Side-chain changes in a minibinder against a HigA2-like protein

The target is the HigA2-like helix-turn-helix domain-containing protein from Aquitalea.

Target sequence: MHHSPDPCIPSLSEDIKKSLIAELKQFVSTENEAINLGITAQQRLAILQQQTSYFTIDKLVDMVLRAGKRIHCTFEPSSR

Starting binder sequence: SSLAEKLVELVRIYGEAAEQAERAPSLREQRRFLENLIARLERERRNVRADSEEERRRILRFIDAGKRSARRIIRAIDRALAQ

This is the structural model for those sequences.
């Protein structure tokens, strides 16, 4: 069995960020989608490249909330 | 809207567990908090309700990802304690 010199205990916080980024990728597949959610080009790139260190959990949660709310508003036309 | 609301709820659960586990005074206590998280996620998995089957599957995937992560960390703790 391979045994590292210093056991590496994975971070639950980092794994949570990975899961949130995976959910966000579908909402920022185009630049226009990201702009509509207030997600900058740098943030979009970091999401697509799965750069967990670029974000805090709080920031990722805020983006997930915006994705849910903005997509509903965007897809519900107010025509008369 | 129900997908985002459920994700926020789960993230709050994960955040509380992560803070407790990271602040634990020992690996055994960290392990105990992670087992508690798994038990809670199993209850959440049984009680999932969503607006569509697609949303339900996404919520379940997020729950299962959290369970896999917690179990992976527990295995790492067990290896460290066995030294």
């Amino acid at each position: 069995m391979h045994h590292s010199p210093d056991p590496c205990i994975p971070s639950l916080s980092e794994d949570i960020k990975k899961s949130l980024i995976a959910e966000l990728k579908q909402f920022v597949s185009t630049e226009n989608e990201a702009i509509n959610l207030g997600i900058t080009a740098q943030q979009r790139l970091a999401i697509l490249q799965q750069q967990t260190s670029y974000f805090t959990i709080d920031k990722l949660v805020d983006m997930v909330l915006r994705a849910g709310k903005r997509i509903h508003c965007t897809f519900e036309p107010s025509s008369r | 809207s129900s997908l985002a609301e459920k994700l926020v709820e789960l993230v709050r659960i994960y955040g509380e567990a992560a803070e407790q586990a990271e602040r634990a005074p020992s690996l055994r206590e960290q392990r105990r908090f992670l087992e508690n998280l798994i038990a809670r996620l199993e209850r959440e998995r049984r009680n999932v309700r969503a607006d569509s089957e697609e949303e339900r599957r996404r919520i379940l995937r997020f729950i299962d990802a959290g369970k896999r992560s917690a179990r992976r960390i527990i295995r790492a703790i067990d290896r460290a304690l066995a030294q």

All structures and binding outcomes described here are computed predictions, not measurements.

Candidate 1. R72Y/I73W/Q83T ranks far worse than the starting design. In the binder's third helix, R72 lies against target P10 and forms a salt bridge with target D15, while I73 meets target P10 and L12. The terminal Q83 has no lasting contact. Tyrosine gives up the positive charge and tryptophan may crowd the space that isoleucine fills, but the variant cannot be placed reliably on the target, and neither effect is isolated. The starting design remains the running best.

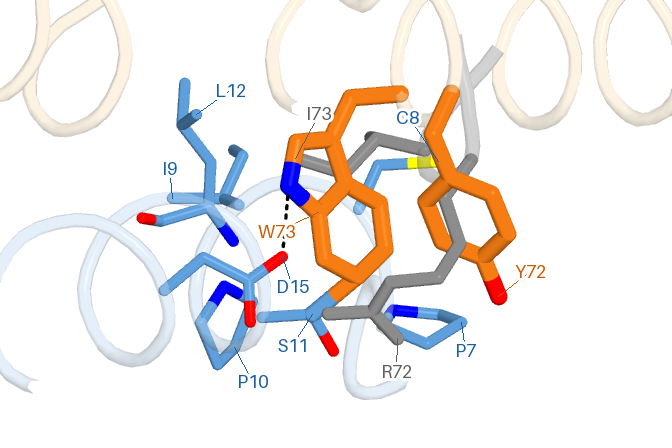
I73W and R72Y near target P10, L12 and D15, with old side chains in gray, new ones in orange and target residues in blue. Dashes in these pictures mark polar contacts in a single prediction; only those that persist from model to model count as bonds in the text.

Candidate 2. L7W/E22L/I73P is predicted to impair binding severely. In the binder's first helix, L7 rests on target E23 and V64, and E22 hydrogen-bonds to target S13. The variant has no dependable modelled position, and each change is a plausible cause: tryptophan adds bulk, the leucine side chain cannot hydrogen-bond, and proline tends to disrupt a helix, here just where the binder meets target P10 and L12.

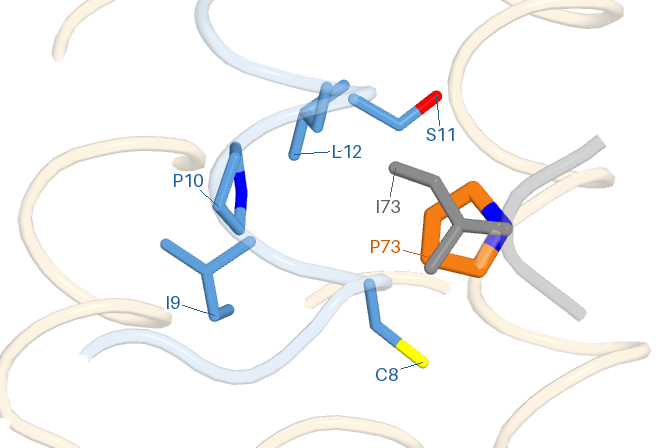
I73P beside the target segment from C8 to L12.

Candidate 3. With L7F/I73V/A80I, the binder underperforms in silico. All three positions stay nonpolar, but their shapes differ. A ring replaces the leucine facing target E23 and V64, the side chain against target P10 and L12 shortens, and binder A80, which only grazes target I9, grows. Hydrophobic character alone is apparently insufficient, although the modelled complex is too uncertain to show which change matters.

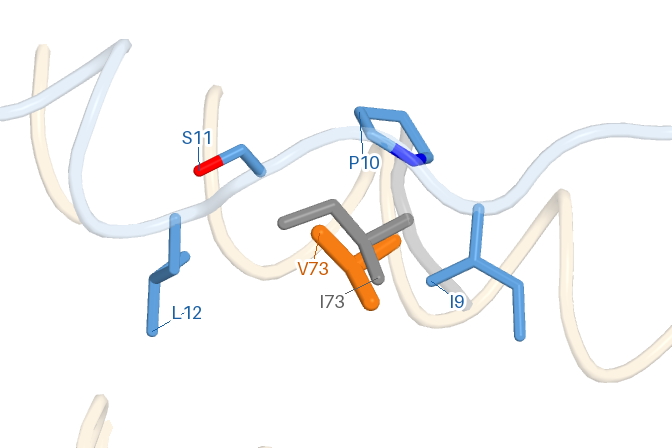
I73V with target I9, P10, S11 and L12.

Candidate 4. The single change S69T is predicted to be highly deleterious. Binder S69, in the third helix, sits against target D15 and hydrogen-bonds to it. Threonine keeps the hydroxyl, yet no convincing bound arrangement emerges. Its extra methyl group may crowd this close contact or turn the hydroxyl away from the aspartate.

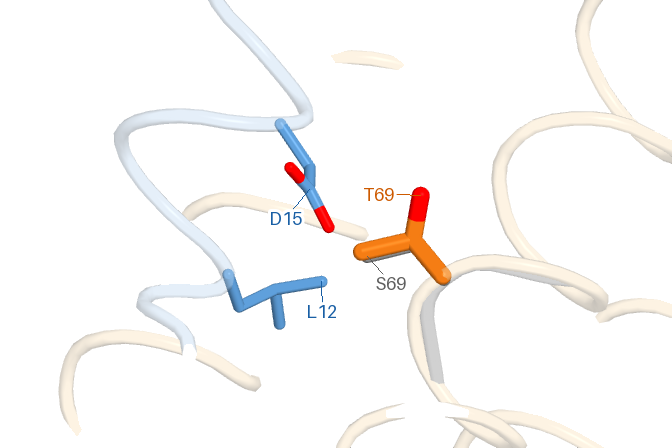
S69T laid onto the earlier design's pose, near target L12 and D15.

Candidate 5. S69F ranks far below the running best. Phenylalanine removes the hydroxyl that bonds to target D15 and puts a large nonpolar ring in its place, and the binder's position becomes uncertain. Together with the threonine result, this suggests that the site needs a very small side chain, probably with its hydrogen bond intact.

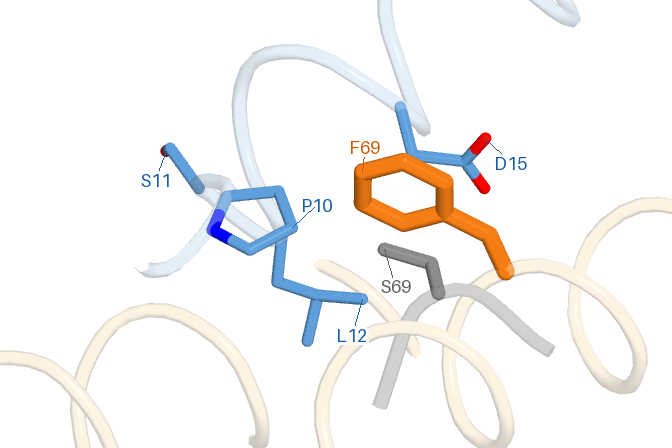
S69F with target P10, S11, L12 and D15.

Candidate 6. V11I/L34F/A65S is predicted to be neutral. Binder V11 contacts target L20 and V61, whereas isoleucine contacts target I57 and V61. In the second helix, F34 rests on target L12, which leucine only brushed, and in the third, S65 stays at the fringe of target I16 and S19. The fuller contact at position 34 brings no net gain in this combination, and the changes are not kept.

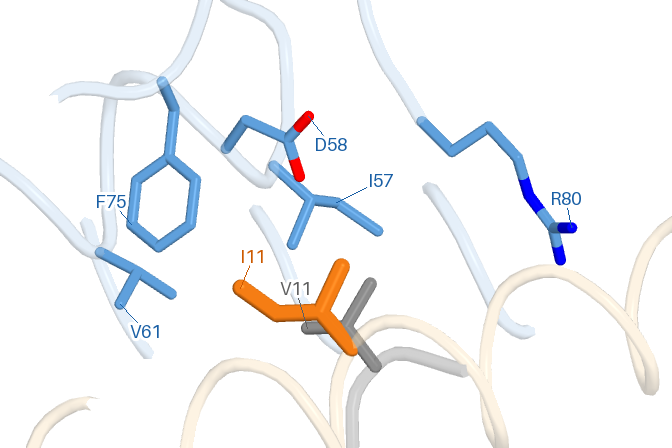
V11I with the old binder laid onto the new pose, near target I57, D58 and V61.

Candidate 7. Q83H leaves the ranking about where it was. Neither glutamine nor histidine holds a persistent contact with the target from the binder's last position, which probably explains the indifference. The starting design is still the running best.

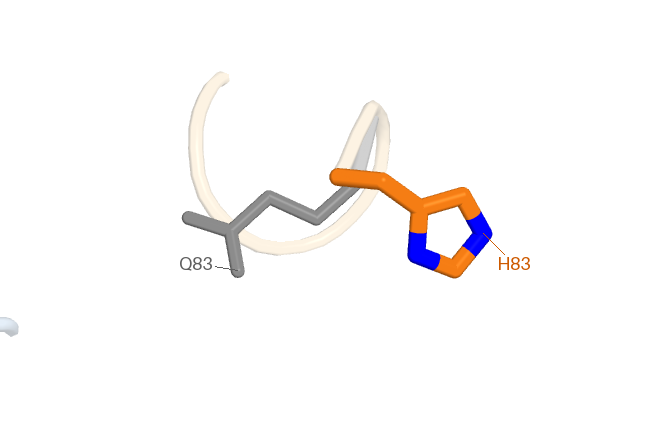
Q83H with the old binder laid onto the new pose and no target residue close enough to be drawn.

Candidate 8. E22V/L37R/A76G underperforms by a wide margin in silico. In the running best, E22 hydrogen-bonds to target S13, L37 in the second helix covers target L12, and A76 fits against target I9 and P10. The new contacts cannot be assigned with confidence. Losing the hydrogen bond, placing a charge beside a leucine and loosening the third helix with glycine could all contribute.

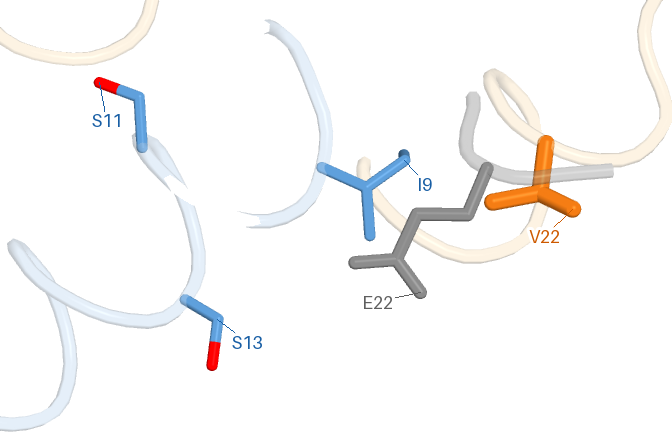
E22V near target I9, S11 and S13.

Candidate 9. F62L is predicted to be harmless, though no better than the running best. Binder F62, in the third helix, lies against target S19. Leucine preserves that contact and also reaches target E23, while binder R58 gains a contact with target F27. An aliphatic side chain thus seems able to stand in for the ring, but the change is not carried forward.

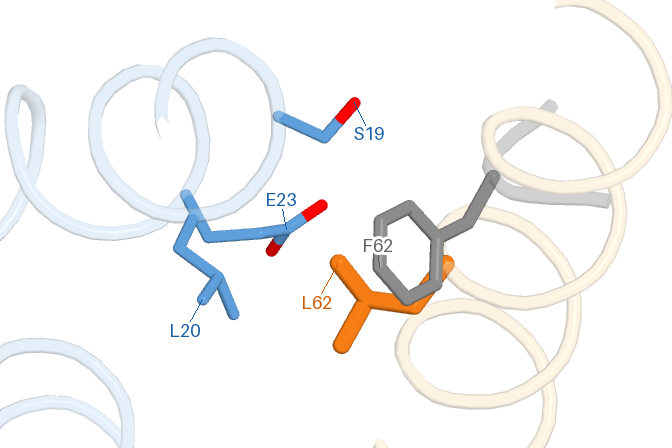
F62L facing target S19, L20 and E23.

Candidate 10. V11A outperforms the starting design in silico and becomes the running best. Valine in the binder's first helix presses on target L20 and V61, while alanine only skims target I57 and V61. Lighter contact does not itself explain a gain. Alanine favors a helix more than the β-branched valine or isoleucine does, and its small size may let the helix settle more comfortably on the target.

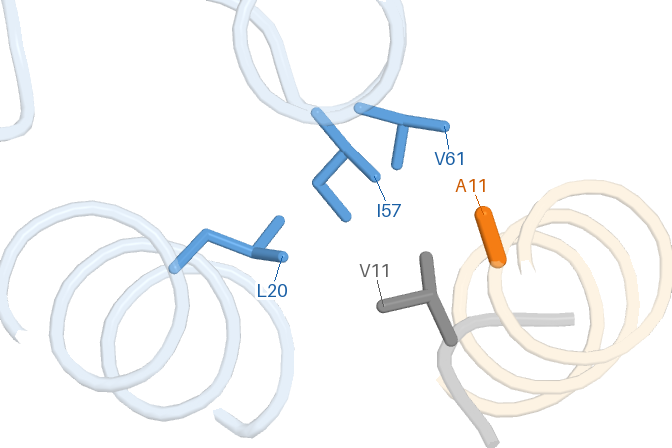
V11A with target L20, I57 and V61.

Candidate 11. Adding A18S/Q30V/A80F to the V11A design is predicted to be harmful. Binder S18 keeps alanine's contacts with target L12 and S13 and adds hydrogen bonding to the latter, including its backbone. Binder F80 engages target I9 more fully, and position 30 trades a faint contact with target I9 for one with target H3. However, binder L37 loses target L12. That nonpolar contact may be worth more than the new hydrogen bonds, which must compete with water, but no single change can be blamed.

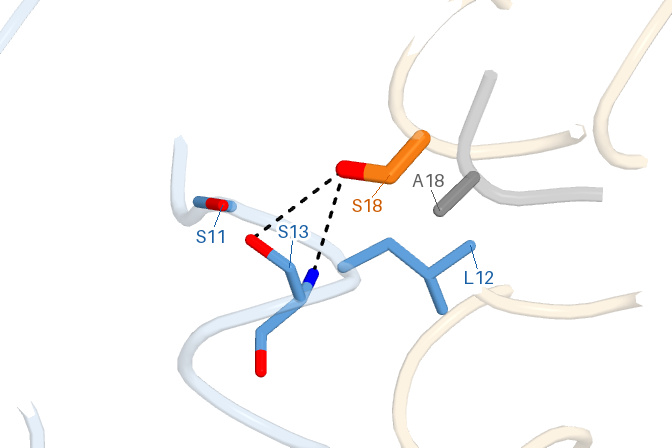
A18S beside target S11, L12 and S13.

Candidate 12. R61I ranks far worse than the running best. Binder R61, in the third helix, forms a salt bridge with target E23. Isoleucine has neither the charge nor the reach to replace it, and the variant finds no well-defined place on the target. Since the change is made alone, the result points to this charge pair as an important anchor.

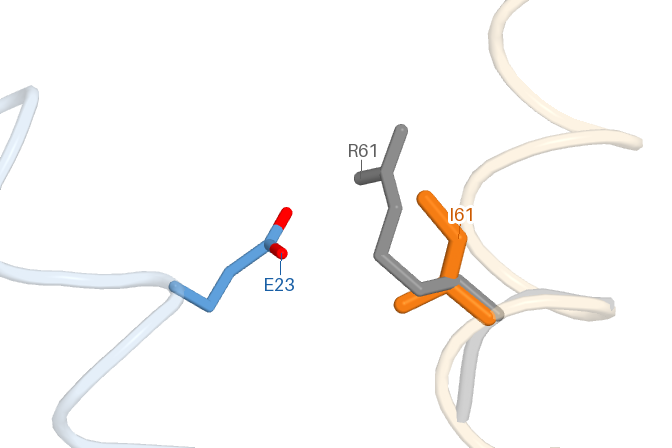
R61I laid onto the earlier design's pose, with target E23.

Candidate 13. A large loss of binding is predicted for Q20R/F62E/S69E. In the running best, Q20 has no stable target partner, F62 now lies on target I16 and L20, and S69 bonds to target D15. Glutamate at position 62 would bring charge to a nonpolar patch, and at position 69 it would face another acid. Both are inferences from the old contacts, since the new complex is poorly defined.

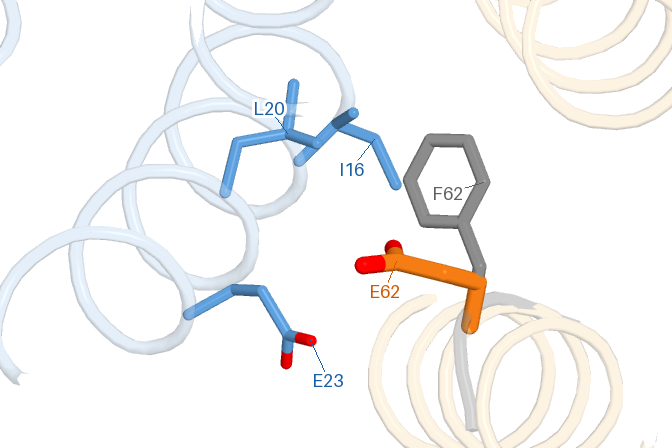
F62E laid onto the earlier design's pose, near target I16, L20 and E23.

Candidate 14. Y14Q is predicted to improve binding and joins V11A in the running best. Both tyrosine and glutamine contact target I16 from the first helix, but the binder shifts. Its L7 gains target E23, and its V8 gains target V61 and V64, while its A4, A18 and F62 lose target L65, S13 and I16, respectively. The slimmer, more flexible side chain may allow a better overall seating, so the benefit need not arise at position 14 itself.

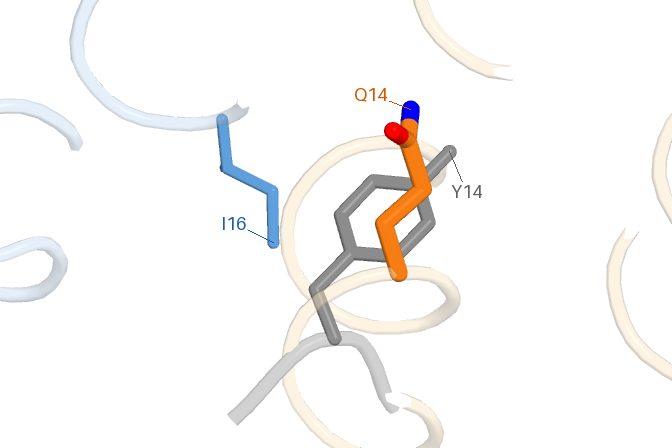
Y14Q against target I16.

Candidate 15. Q14A/K67I/S69E is predicted to be strongly deleterious. Alanine shortens the binder side chain that meets target I16, while binder K67 has no regular target contact to lose. Glutamate again replaces the serine bonded to target D15. No trustworthy complex is obtained and the changes are not separated, but S69E is the leading suspect, since every candidate so far that replaces this serine ranks far worse.

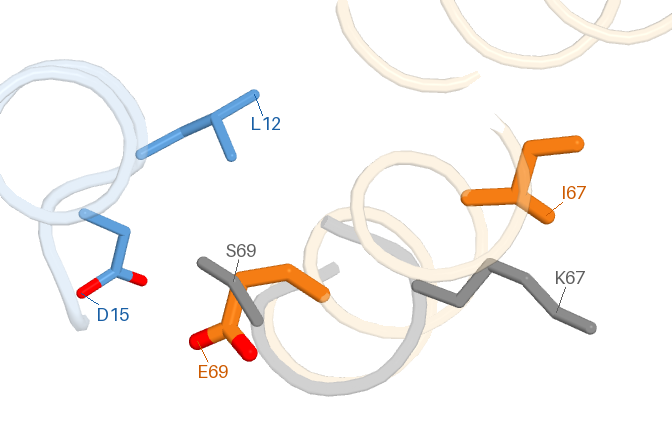
S69E and K67I with target L12 and D15.

Candidate 16. R72M ranks worse than the running best. Binder R72 lies along target P10 and pairs with target D15, whereas methionine keeps no consistent contact with the target. A new contact between binder S1 and target H72 does not make up the difference. Methionine is long and flexible too, so arginine's charge is probably what holds the side chain in place.

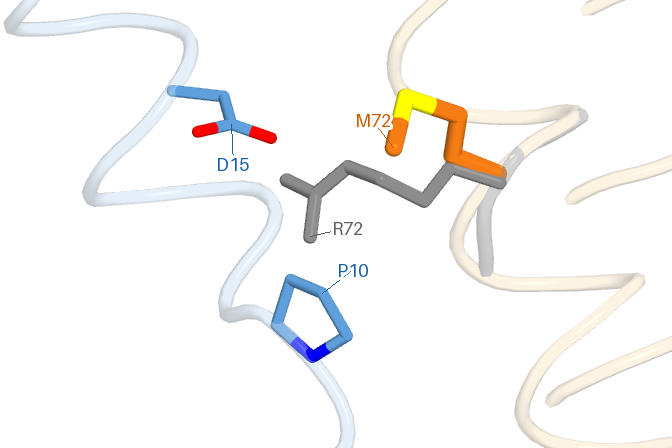
R72M near target P10 and D15.

Candidate 17. F62Y is predicted to impair binding. Phenylalanine here contacts target S19 and L20, but tyrosine retains only S19. Nearby, binder R58 loses its hydrogen bond to target Q26, and binder R61 loses its salt bridge with target E23. Leucine was tolerated in the starting design, so the added hydroxyl, through its polarity or its length, seems to unsettle this stretch of the third helix. F62 stays.

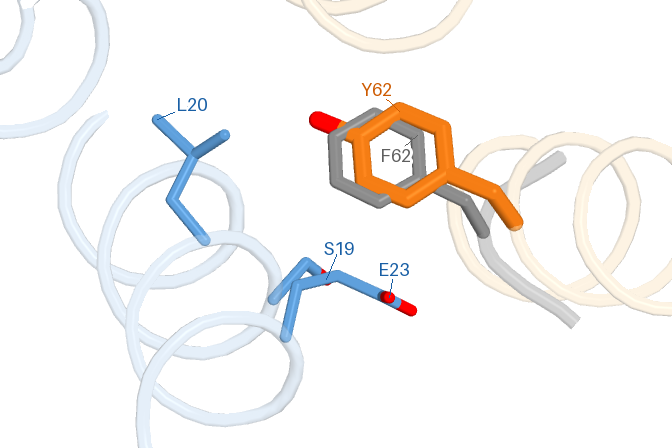
F62Y facing target S19, L20 and E23.

Candidate 18. A21L/Q30M/A80R is predicted to be beneficial and is carried forward. Binder L21 reaches target L12, where alanine made no lasting contact. Binder R80 replaces a glancing contact with target I9 by a salt bridge to target D6 and a contact with target C8. Binder M30, like the glutamine before it, only brushes target I9, and binder A18 regains target S13. The added nonpolar cover and the new charge pair are both plausible contributors, but neither is tested alone.

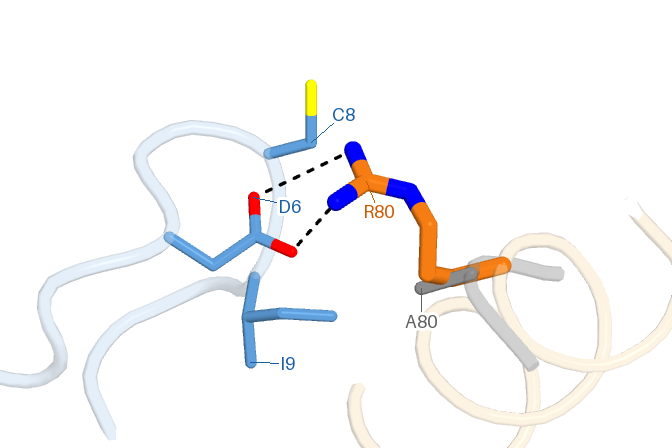
A80R with target D6, C8 and I9.

The best design overall is candidate 18, which carries V11A/Y14Q/A21L/Q30M/A80R. It ranks far better than the starting design, and its interface is predicted with confidence.

Final binder sequence: SSLAEKLVELARIQGEAAEQLERAPSLREMRRFLENLIARLERERRNVRADSEEERRRILRFIDAGKRSARRIIRAIDRRLAQ

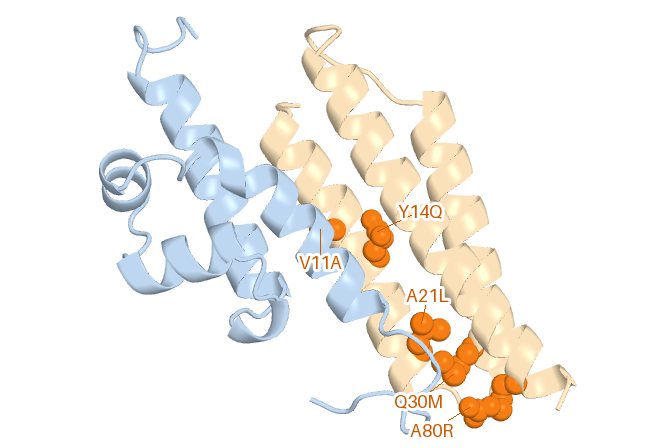
The whole final complex, with the target in pale blue, the binder in pale orange and the side chains that differ from the start as orange spheres.

The predictions favor a binder that covers target I9, P10 and L12 with nonpolar side chains. Binder A18, L21, L37 and I73 surround target L12, binder I73 and A76 meet target P10, and binder L27 and I77 meet target I9. A second nonpolar patch, target V61, V64 and L65, takes binder A4 and V8. Further along the binder's first helix, modest size is preferred: alanine at position 11, by target L20, and glutamine over tyrosine at position 14, by target I16. Binder position 62, by target S19 and L20, is best kept nonpolar, as phenylalanine or perhaps leucine.

The clearest predicted preferences concern the target's acidic residues and the binder's third helix. Target D15 favors a small serine at position 69 and arginine at 72, and target E23 favors arginine at 61, each supported by a single change. Binder R58 and R80 add salt bridges to target E23 and D6, though their separate value is untested. The predictions argue against enlarging position 69, removing the charge at 61 or 72, or adding a polar group at 62. Every candidate that replaces binder I73 or E22 also ranks lower, although always with other changes present. New contacts appear most useful when they leave the existing nonpolar cover and charge pairs intact.